A binder for this site on the DUF1573 domain-containing protein from Gimesia had to cover exposed hydrophobic side chains on β-strands while accommodating the charged residues around them.

Target sequence: MVTSLDDADSETPHGGILTQILVSNHSSSLVRVVGFSARCSCIERLFDLPRVLAPGDEVALEVKIYLPLPEGGAPAIVFVEEGQTVWKRKVYFIQ

Starting nanobody (VHH): QVQLQESGGGLVQAGGSLRLSCAASGNIFGIDFMGWYRQAPGKEREFVAAIDSDGDIAYADSVKGRFTISRDNAKNTVYLQMNSLKPEDTAVYYCASLQQGYWGQGTQVTVSS

In silico complex, binder last:
Amino acid sequence: MVTSLDDADSETPHGGILTQILVSNHSSSLVRVVGFSARCSCIERLFDLPRVLAPGDEVALEVKIYLPLPEGGAPAIVFVEEGQTVWKRKVYFIQ
Amino acid sequence: QVQLQESGGGLVQAGGSLRLSCAASGNIFGIDFMGWYRQAPGKEREFVAAIDSDGDIAYADSVKGRFTISRDNAKNTVYLQMNSLKPEDTAVYYCASLQQGYWGQGTQVTVSS
Repeated sequence: MVTSLDDADSETPHGGILTQILVSNHSSSLVRVVGFSARCSCIERLFDLPRVLAPGDEVALEVKIYLPLPEGGAPAIVFVEEGQTVWKRKVYFIQ
Repeated sequence: QVQLQESGGGLVQAGGSLRLSCAASGNIFGIDFMGWYRQAPGKEREFVAAIDSDGDIAYADSVKGRFTISRDNAKNTVYLQMNSLKPEDTAVYYCASLQQGYWGQGTQVTVSS
């Protein structure tokens, strides 16, 4: 998943850009966002974990992005638990 | 079929350290994404940490900065270094093959005050 900072972002007075990762539960079972990993300090997590989603739920995971981003974008990984398994979804932030 | 065997649990004083090990054996082809859960008496099982083969790592907020997950691919073993232990860390710790849903039998960690 690729997230562009130009489309839905807001700026703060201190140079960070507020944006969101949208997570939708399209399955028939309850899922939980249990982890968040970013390799770059340019991505600041502004949400608490875990976050629970019933079937059909959607949550917005707020983050703050500090420019400049690395060339090729900045990846983050969202870890999602369903039953006894955990999935990962990679998100890229691009300038 | 995959077997996961935890070791390294025990009794430790608050502020102390323990290192848990989880050895994987059996048909381990395709096992990539490993982690730790814990369950205290009367509580639901709680995610602790995960590591994949690319070295991407996630921690539960309650352990971040105190616990370190690592892996030794040659031994098919995942480690959890637990520092600055608190009584709240007392639980049975389970190793898991997170994408496949295989679980170990658990190892008890007890942190005394």

Structures and binding changes alike came from computational prediction, not measurement. Numbering is sequential along each chain rather than by an antibody scheme. Each step made one swap in the incumbent, the best binder so far.

## Step 1: D52E

Binder Asp52, in CDR2, formed a salt bridge with target Lys88. The bottom line on D52E was that predicted binding hardly changed, and the incumbent stayed. Glu52 kept the bridge and packed against the lysine, which binder Asp54 and Asp56 also engaged. Either acid apparently served.

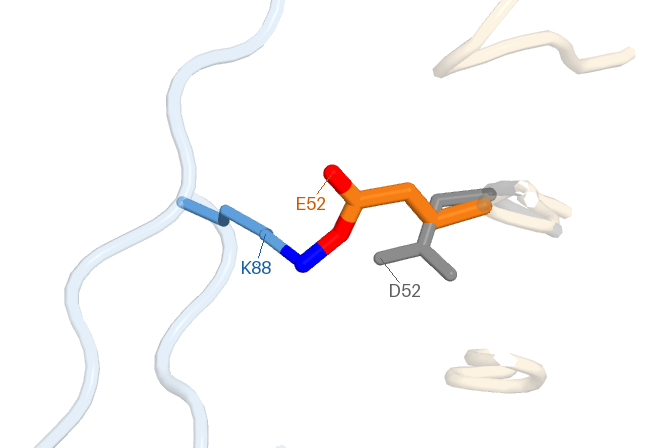
D52E beside target Lys88, with the old side chain gray, the new one orange and target residues blue. In every panel, a dashed line is a polar contact in that particular model; the text counts only contacts that most of the models share.

## Step 2: F33Y

Binder Phe33, in CDR1, rested on target Phe79 and Val86. Judged against the incumbent, F33Y diminished predicted binding and was dropped. No reliable pose emerged; the added hydroxyl may have suited this nonpolar patch poorly.

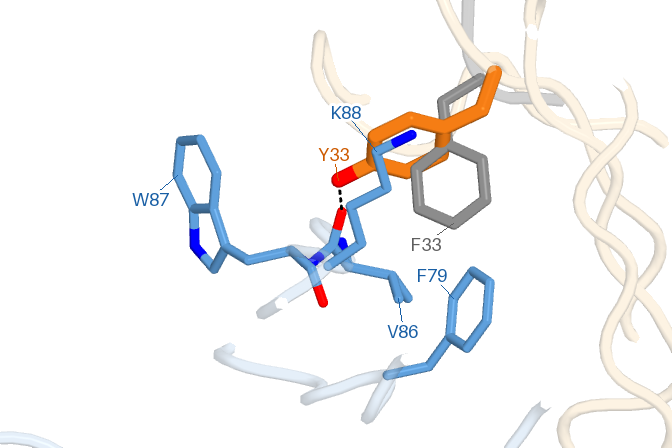
F33Y with target Phe79, Val86 and Lys88.

## Step 3: I28T

Binder Ile28, in CDR1, had no persistent target contact. With I28T, affinity was expected to increase, and this design became the incumbent. Thr28 made no lasting contact either, and binder Trp103 lost its packing on target Gln84, so the contacts did not explain the gain.

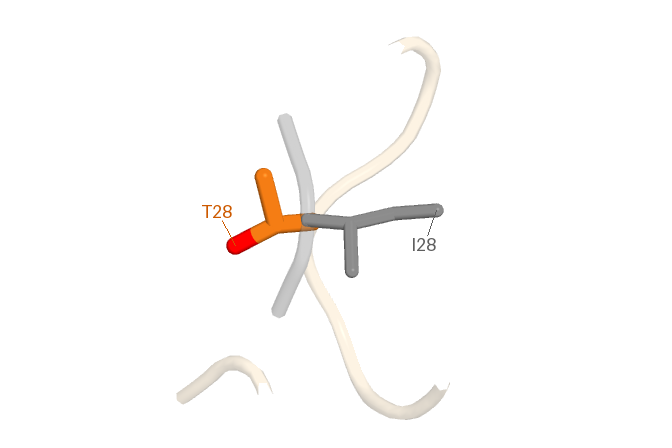
I28T, with no target residue near enough to draw.

## Step 4: A58K

Binder Ala58, in CDR2, lay against target Gly35 and Phe79. With A58K, the binder was modelled to grip far worse, and the swap was discarded. The complex could not be placed with confidence. A long, charged chain probably did not fit where a methyl group had met the strands.

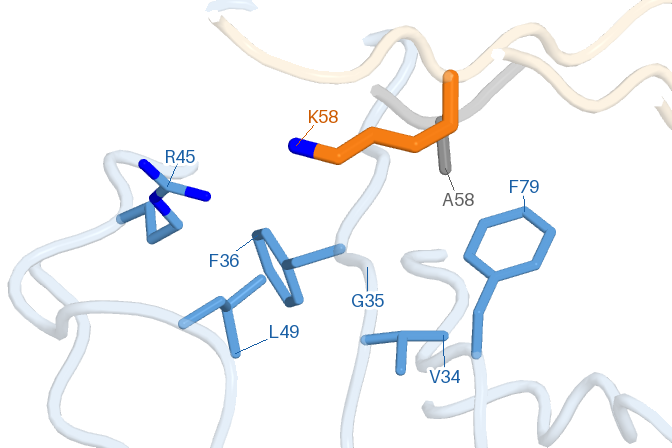
A58K with target Gly35, Phe36 and Phe79.

## Step 5: F33Y

F33Y was tried again, now alongside Thr28, where binder Phe33 touched target Phe79, Val86 and Lys88. The verdict was much poorer predicted binding, so phenylalanine stayed. Tyr33 retained Phe79 and Val86 but lost Lys88. Its hydroxyl gained no hydrogen bond to the target, which may have left a desolvation cost unpaid.

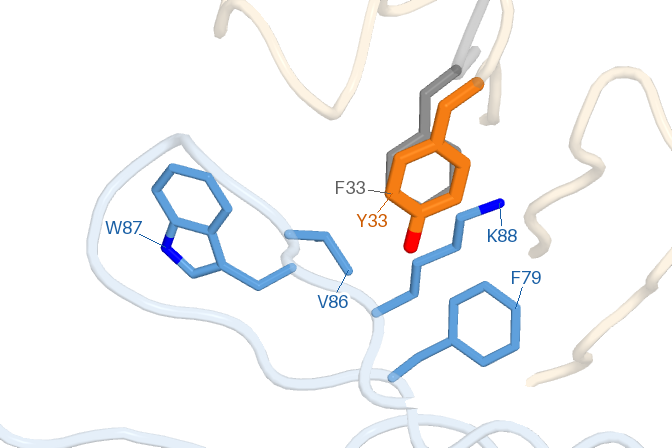
F33Y near target Phe79, Val86 and Lys88.

## Step 6: G101F

Binder Gly101, in CDR3, only grazed target Gln84 and Thr85. Relative to the incumbent, G101F sharply reduced computed binding and was rejected. Phe101 packed on both residues and binder Trp103 regained Gln84, but binder Phe33 lost target Lys88 and binder Ala50 lost target Phe79. The ring may have shifted the binder, or the loop may have needed glycine's flexibility.

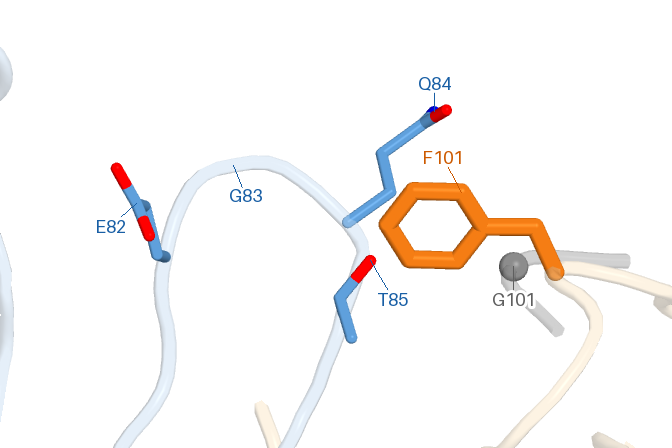
G101F with target Gln84 and Thr85.

## Step 7: I57M

Binder Ile57, in CDR2, hydrogen-bonded through its backbone to target Ser37. After I57M, affinity was expected to stay about level, and the incumbent stood. Met57 kept the bond, although binder Tyr37 stopped packing on target Val86. A main-chain contact plausibly depended little on the side chain.

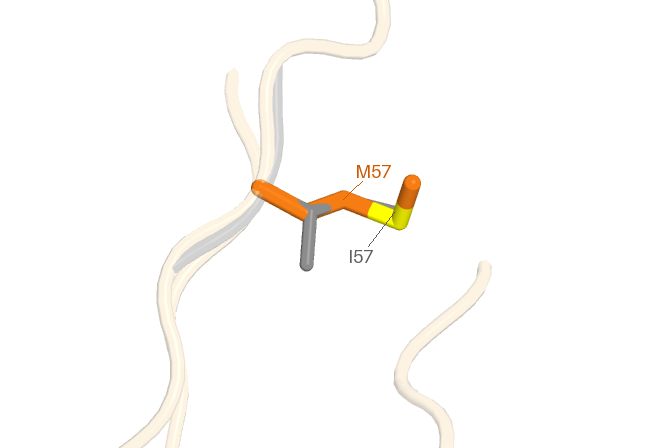
I57M, with no target residue within drawing range.

## Step 8: L98P

Binder Leu98, in CDR3, packed on target Val86 and shared a backbone-to-backbone hydrogen bond with it. Carrying L98P, the binder had a far weaker predicted hold, and leucine was retained. No dependable pose was found. Proline lacks an amide hydrogen and restricts the backbone, so it probably disrupted this pairing.

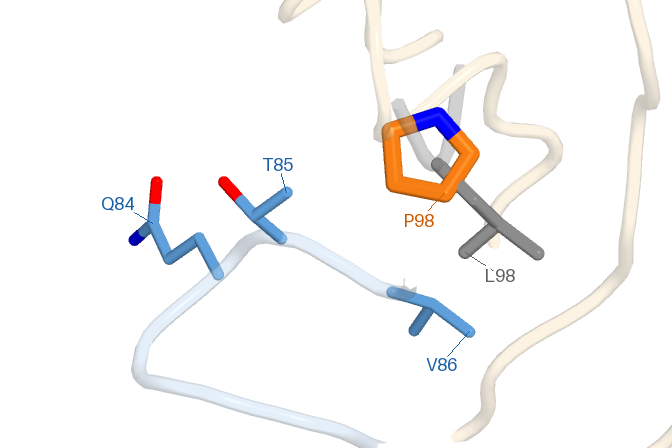
L98P with target Gln84, Thr85 and Val86.

## Step 9: I31F

Binder Ile31, in CDR1, made no consistent contact with the target. The net result of I31F was improved predicted binding, and it joined Thr28 in the incumbent. Phe31 also lacked a steady contact, leaving the gain without a direct explanation.

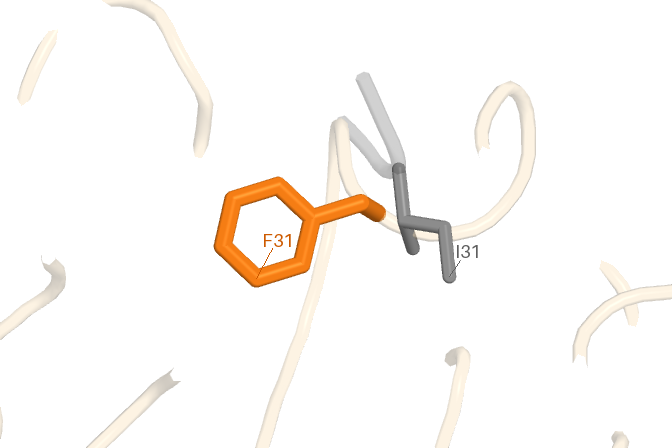
I31F, with no target residue close enough to show.

## Step 10: F33L

Binder Phe33 still packed on target Phe79, Val86 and Lys88. Compared with the incumbent, F33L improved computed binding and was carried forward. Leu33 kept Phe79 and Val86, while binder Asp32 gained a salt bridge to Lys88 and binder Ala50 lost Phe79. The smaller hydrophobe may have covered the patch while letting the acid reach the lysine.

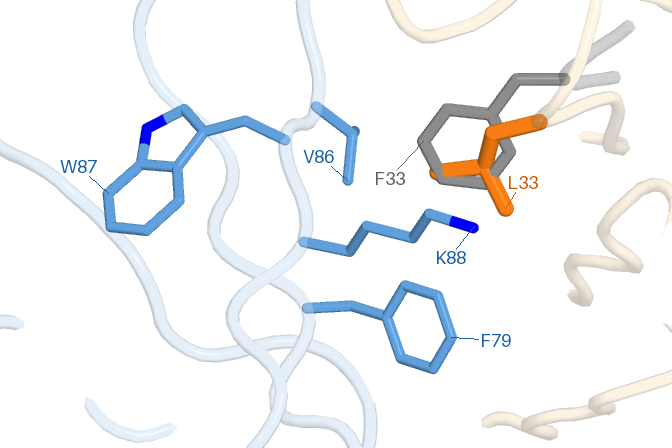
F33L with target Phe79, Val86 and Lys88.

## Step 11: D52W

Binder Asp52 remained paired with target Lys88. With D52W, affinity was predicted to fall steeply, and the swap was abandoned. There was no trustworthy pose to inspect. Tryptophan removed the complementary charge and probably crowded the site.

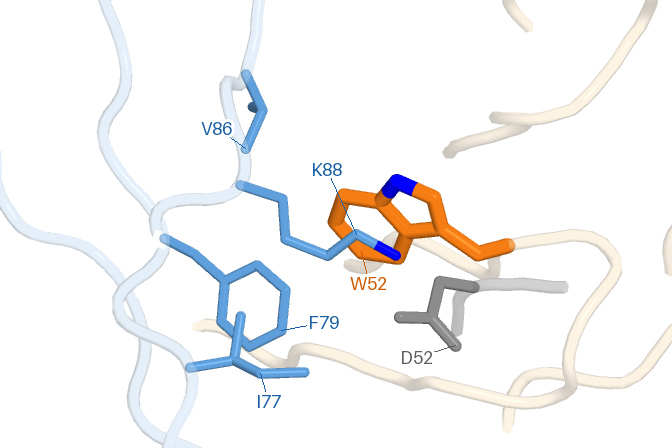
D52W with target Ile77, Phe79 and Lys88.

## Step 12: Q100E

Binder Gln100, in CDR3, just brushed target Thr85. With Q100E, the binder was modelled to grip better, and the incumbent took up the swap. Glu100 was equally peripheral and formed no salt bridge. Longer-range attraction to the site's basic residues was possible, but the contacts showed no cause.

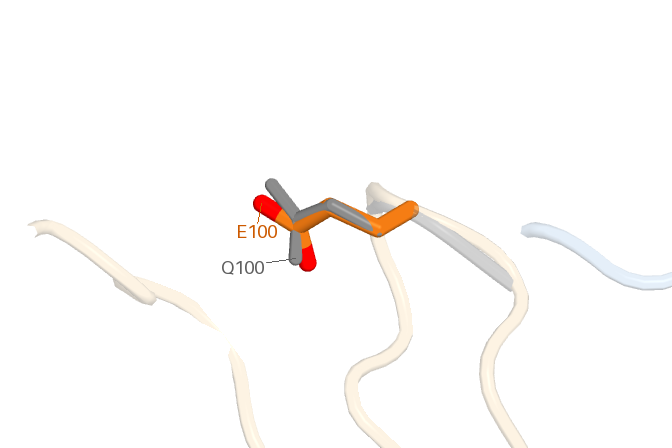
Q100E, with no target residue near enough to appear.

## Step 13: G101Y

Binder Gly101 again made only glancing contact with target Gln84 and Thr85. G101Y came out with much poorer predicted binding and was set aside. Tyr101 packed on and hydrogen-bonded to Thr85, and binder Asp61 bonded to the backbone of target Leu49. However, binder Arg45 and Trp103 lost the hydrogen bonds they had by then formed with Gln84. As with phenylalanine, a ring here seemed to unsettle contacts elsewhere.

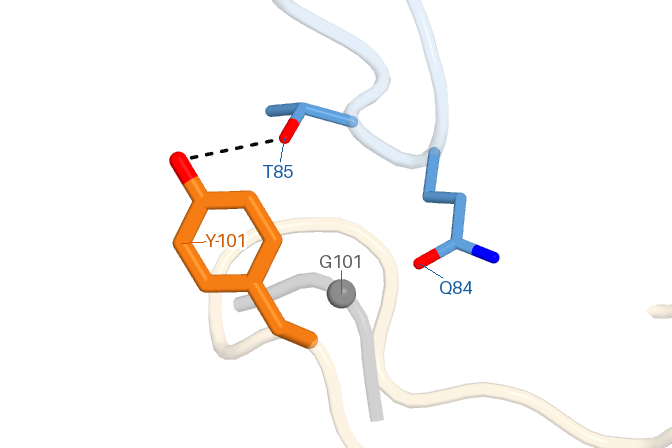
G101Y with target Gln84 and Thr85.

## Step 14: L33K

In the incumbent, binder Leu33 now touched target Lys88 as well as Phe79 and Val86. Against that design, L33K greatly diminished predicted binding and was not kept. Lys33 traded this packing for a hydrogen bond to the Val86 backbone. Binder Asp54 and Asp56 gained bridges to Lys88, but binder Asp32 lost its own, and binder Glu44 lost target Arg32. A positive charge probably suited neither the hydrophobic patch nor the neighbouring lysine.

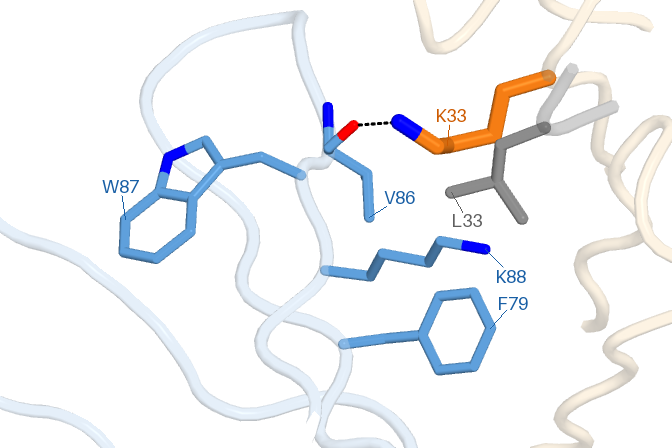
L33K with target Phe79, Val86 and Lys88.

## Step 15: D52Y

Binder Asp52 shared target Lys88 with binder Asp32. Following D52Y, affinity was expected to drop markedly, so aspartate stayed. Tyr52 packed on target Phe79 and Lys88 and hydrogen-bonded to the lysine's backbone. Both acids' bridges disappeared, while binder Asp54 and Asp56 took over, and binder Ala58 lost target Gly35. Together with the glutamate and tryptophan results, this suggested that the position needed an acid rather than bulk.

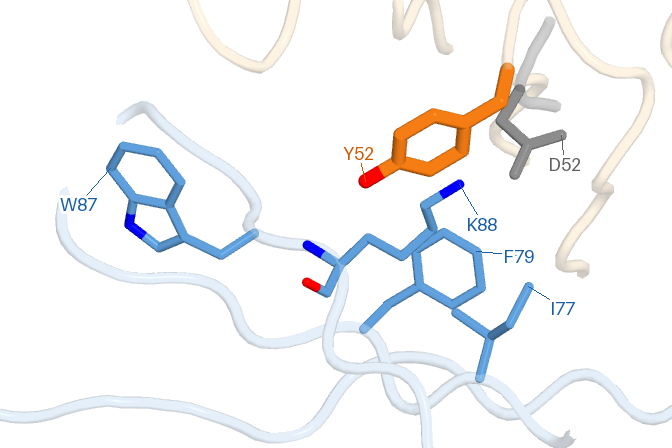
D52Y with target Ile77, Phe79 and Lys88.

## Step 16: D32W

Binder Asp32, in CDR1, was salt-bridged to target Lys88. With D32W, the binder's modelled grip was worse, and the incumbent remained. Trp32 packed against the lysine, while binder Arg45 and Trp103 lost their hydrogen bonds to target Gln84. Packing apparently could not replace the charge pair and those bonds.

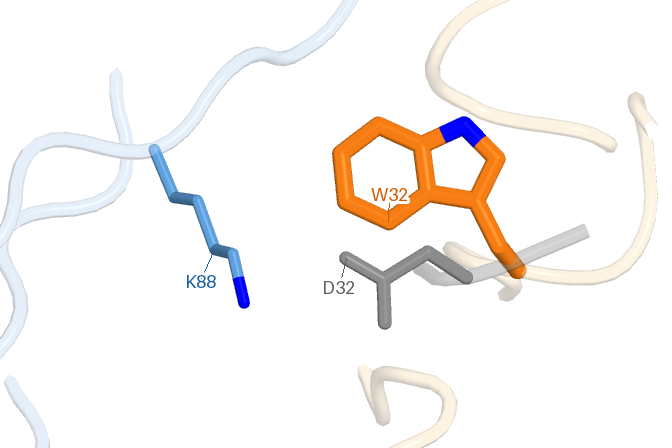
D32W beside target Lys88.

## Step 17: L33N

Binder Leu33 covered target Phe79, Val86 and Lys88. The upshot of L33N was far poorer predicted binding, and it was rejected. Asn33 only hydrogen-bonded to the Val86 backbone, and bonds from binder Arg45 and Trp103 to target Gln84 were lost. Since asparagine is close to leucine in size, polarity was the likely problem.

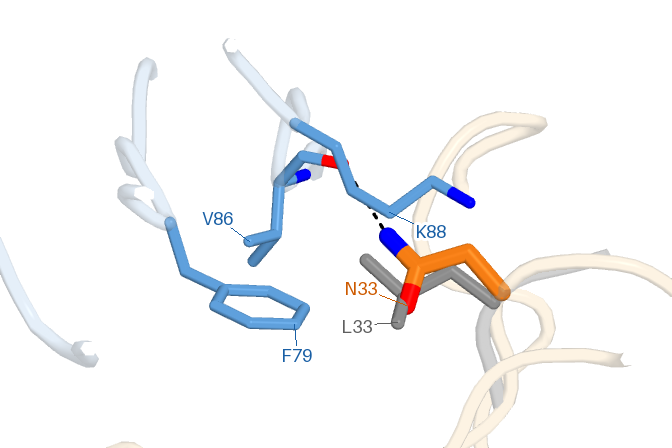
L33N with target Phe79, Val86 and Lys88.

## Step 18: L33F

L33F restored the original residue where binder Leu33 met target Phe79, Val86 and Lys88. Judged against the incumbent, it lowered computed binding, and leucine was kept. Phe33 touched the same residues and binder Ala50 regained Phe79, but binder Asp32 lost its Lys88 bridge, and hydrogen bonds to target Gln84 were lost too. This mirrored step 10, supporting the inference that the ring hindered that charge pair.

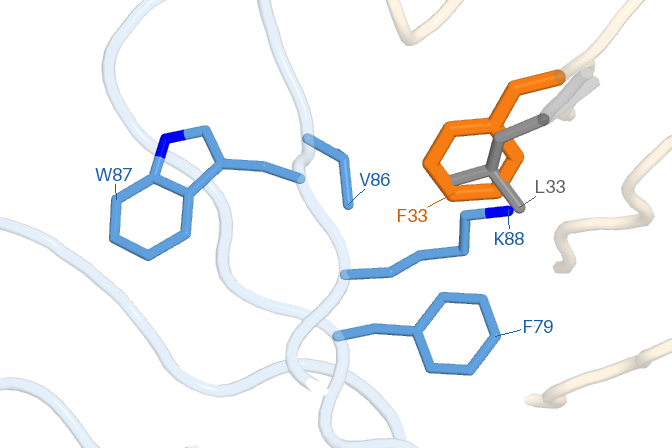
L33F with target Phe79, Val86 and Lys88.

## The resulting design and the target's preferences

The best design carried I28T, I31F, F33L and Q100E. Its interface was modelled confidently, and its predicted binding was far better than at the start.

Final sequence: QVQLQESGGGLVQAGGSLRLSCAASGNTFGFDLMGWYRQAPGKEREFVAAIDSDGDIAYADSVKGRFTISRDNAKNTVYLQMNSLKPEDTAVYYCASLQEGYWGQGTQVTVSS

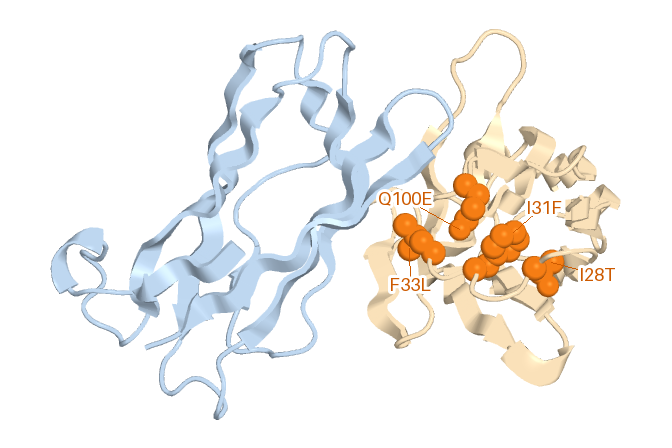
The whole final complex, with the target pale blue, the binder pale orange and side chains differing from the start as orange spheres.

The predictions favored a compact hydrophobe at binder position 33 over target Phe79 and Val86, with acids at 32 and 52 facing target Lys88. They also favored keeping small Ala58 against target Gly35 and Phe79, Leu98 paired with the backbone of target Val86, and Gly101. Position 57 accepted isoleucine or methionine. Thr28, Phe31 and Glu100 helped for reasons the contacts did not reveal.

Other binder residues supported the modelled interface but went untested. Tyr37 met target Glu81 and Val86, Phe47 covered target Val34, and Arg45 and Trp103 hydrogen-bonded to target Gln84. Glu44, Asp56 and Asp61 paired with target Arg32, Arg39 and Arg45, respectively.

The predictions disfavored polar or charged groups at binder position 33, aromatic rings at 32, 52 and 101, lysine at 58 and proline at 98, even where such swaps made new contacts.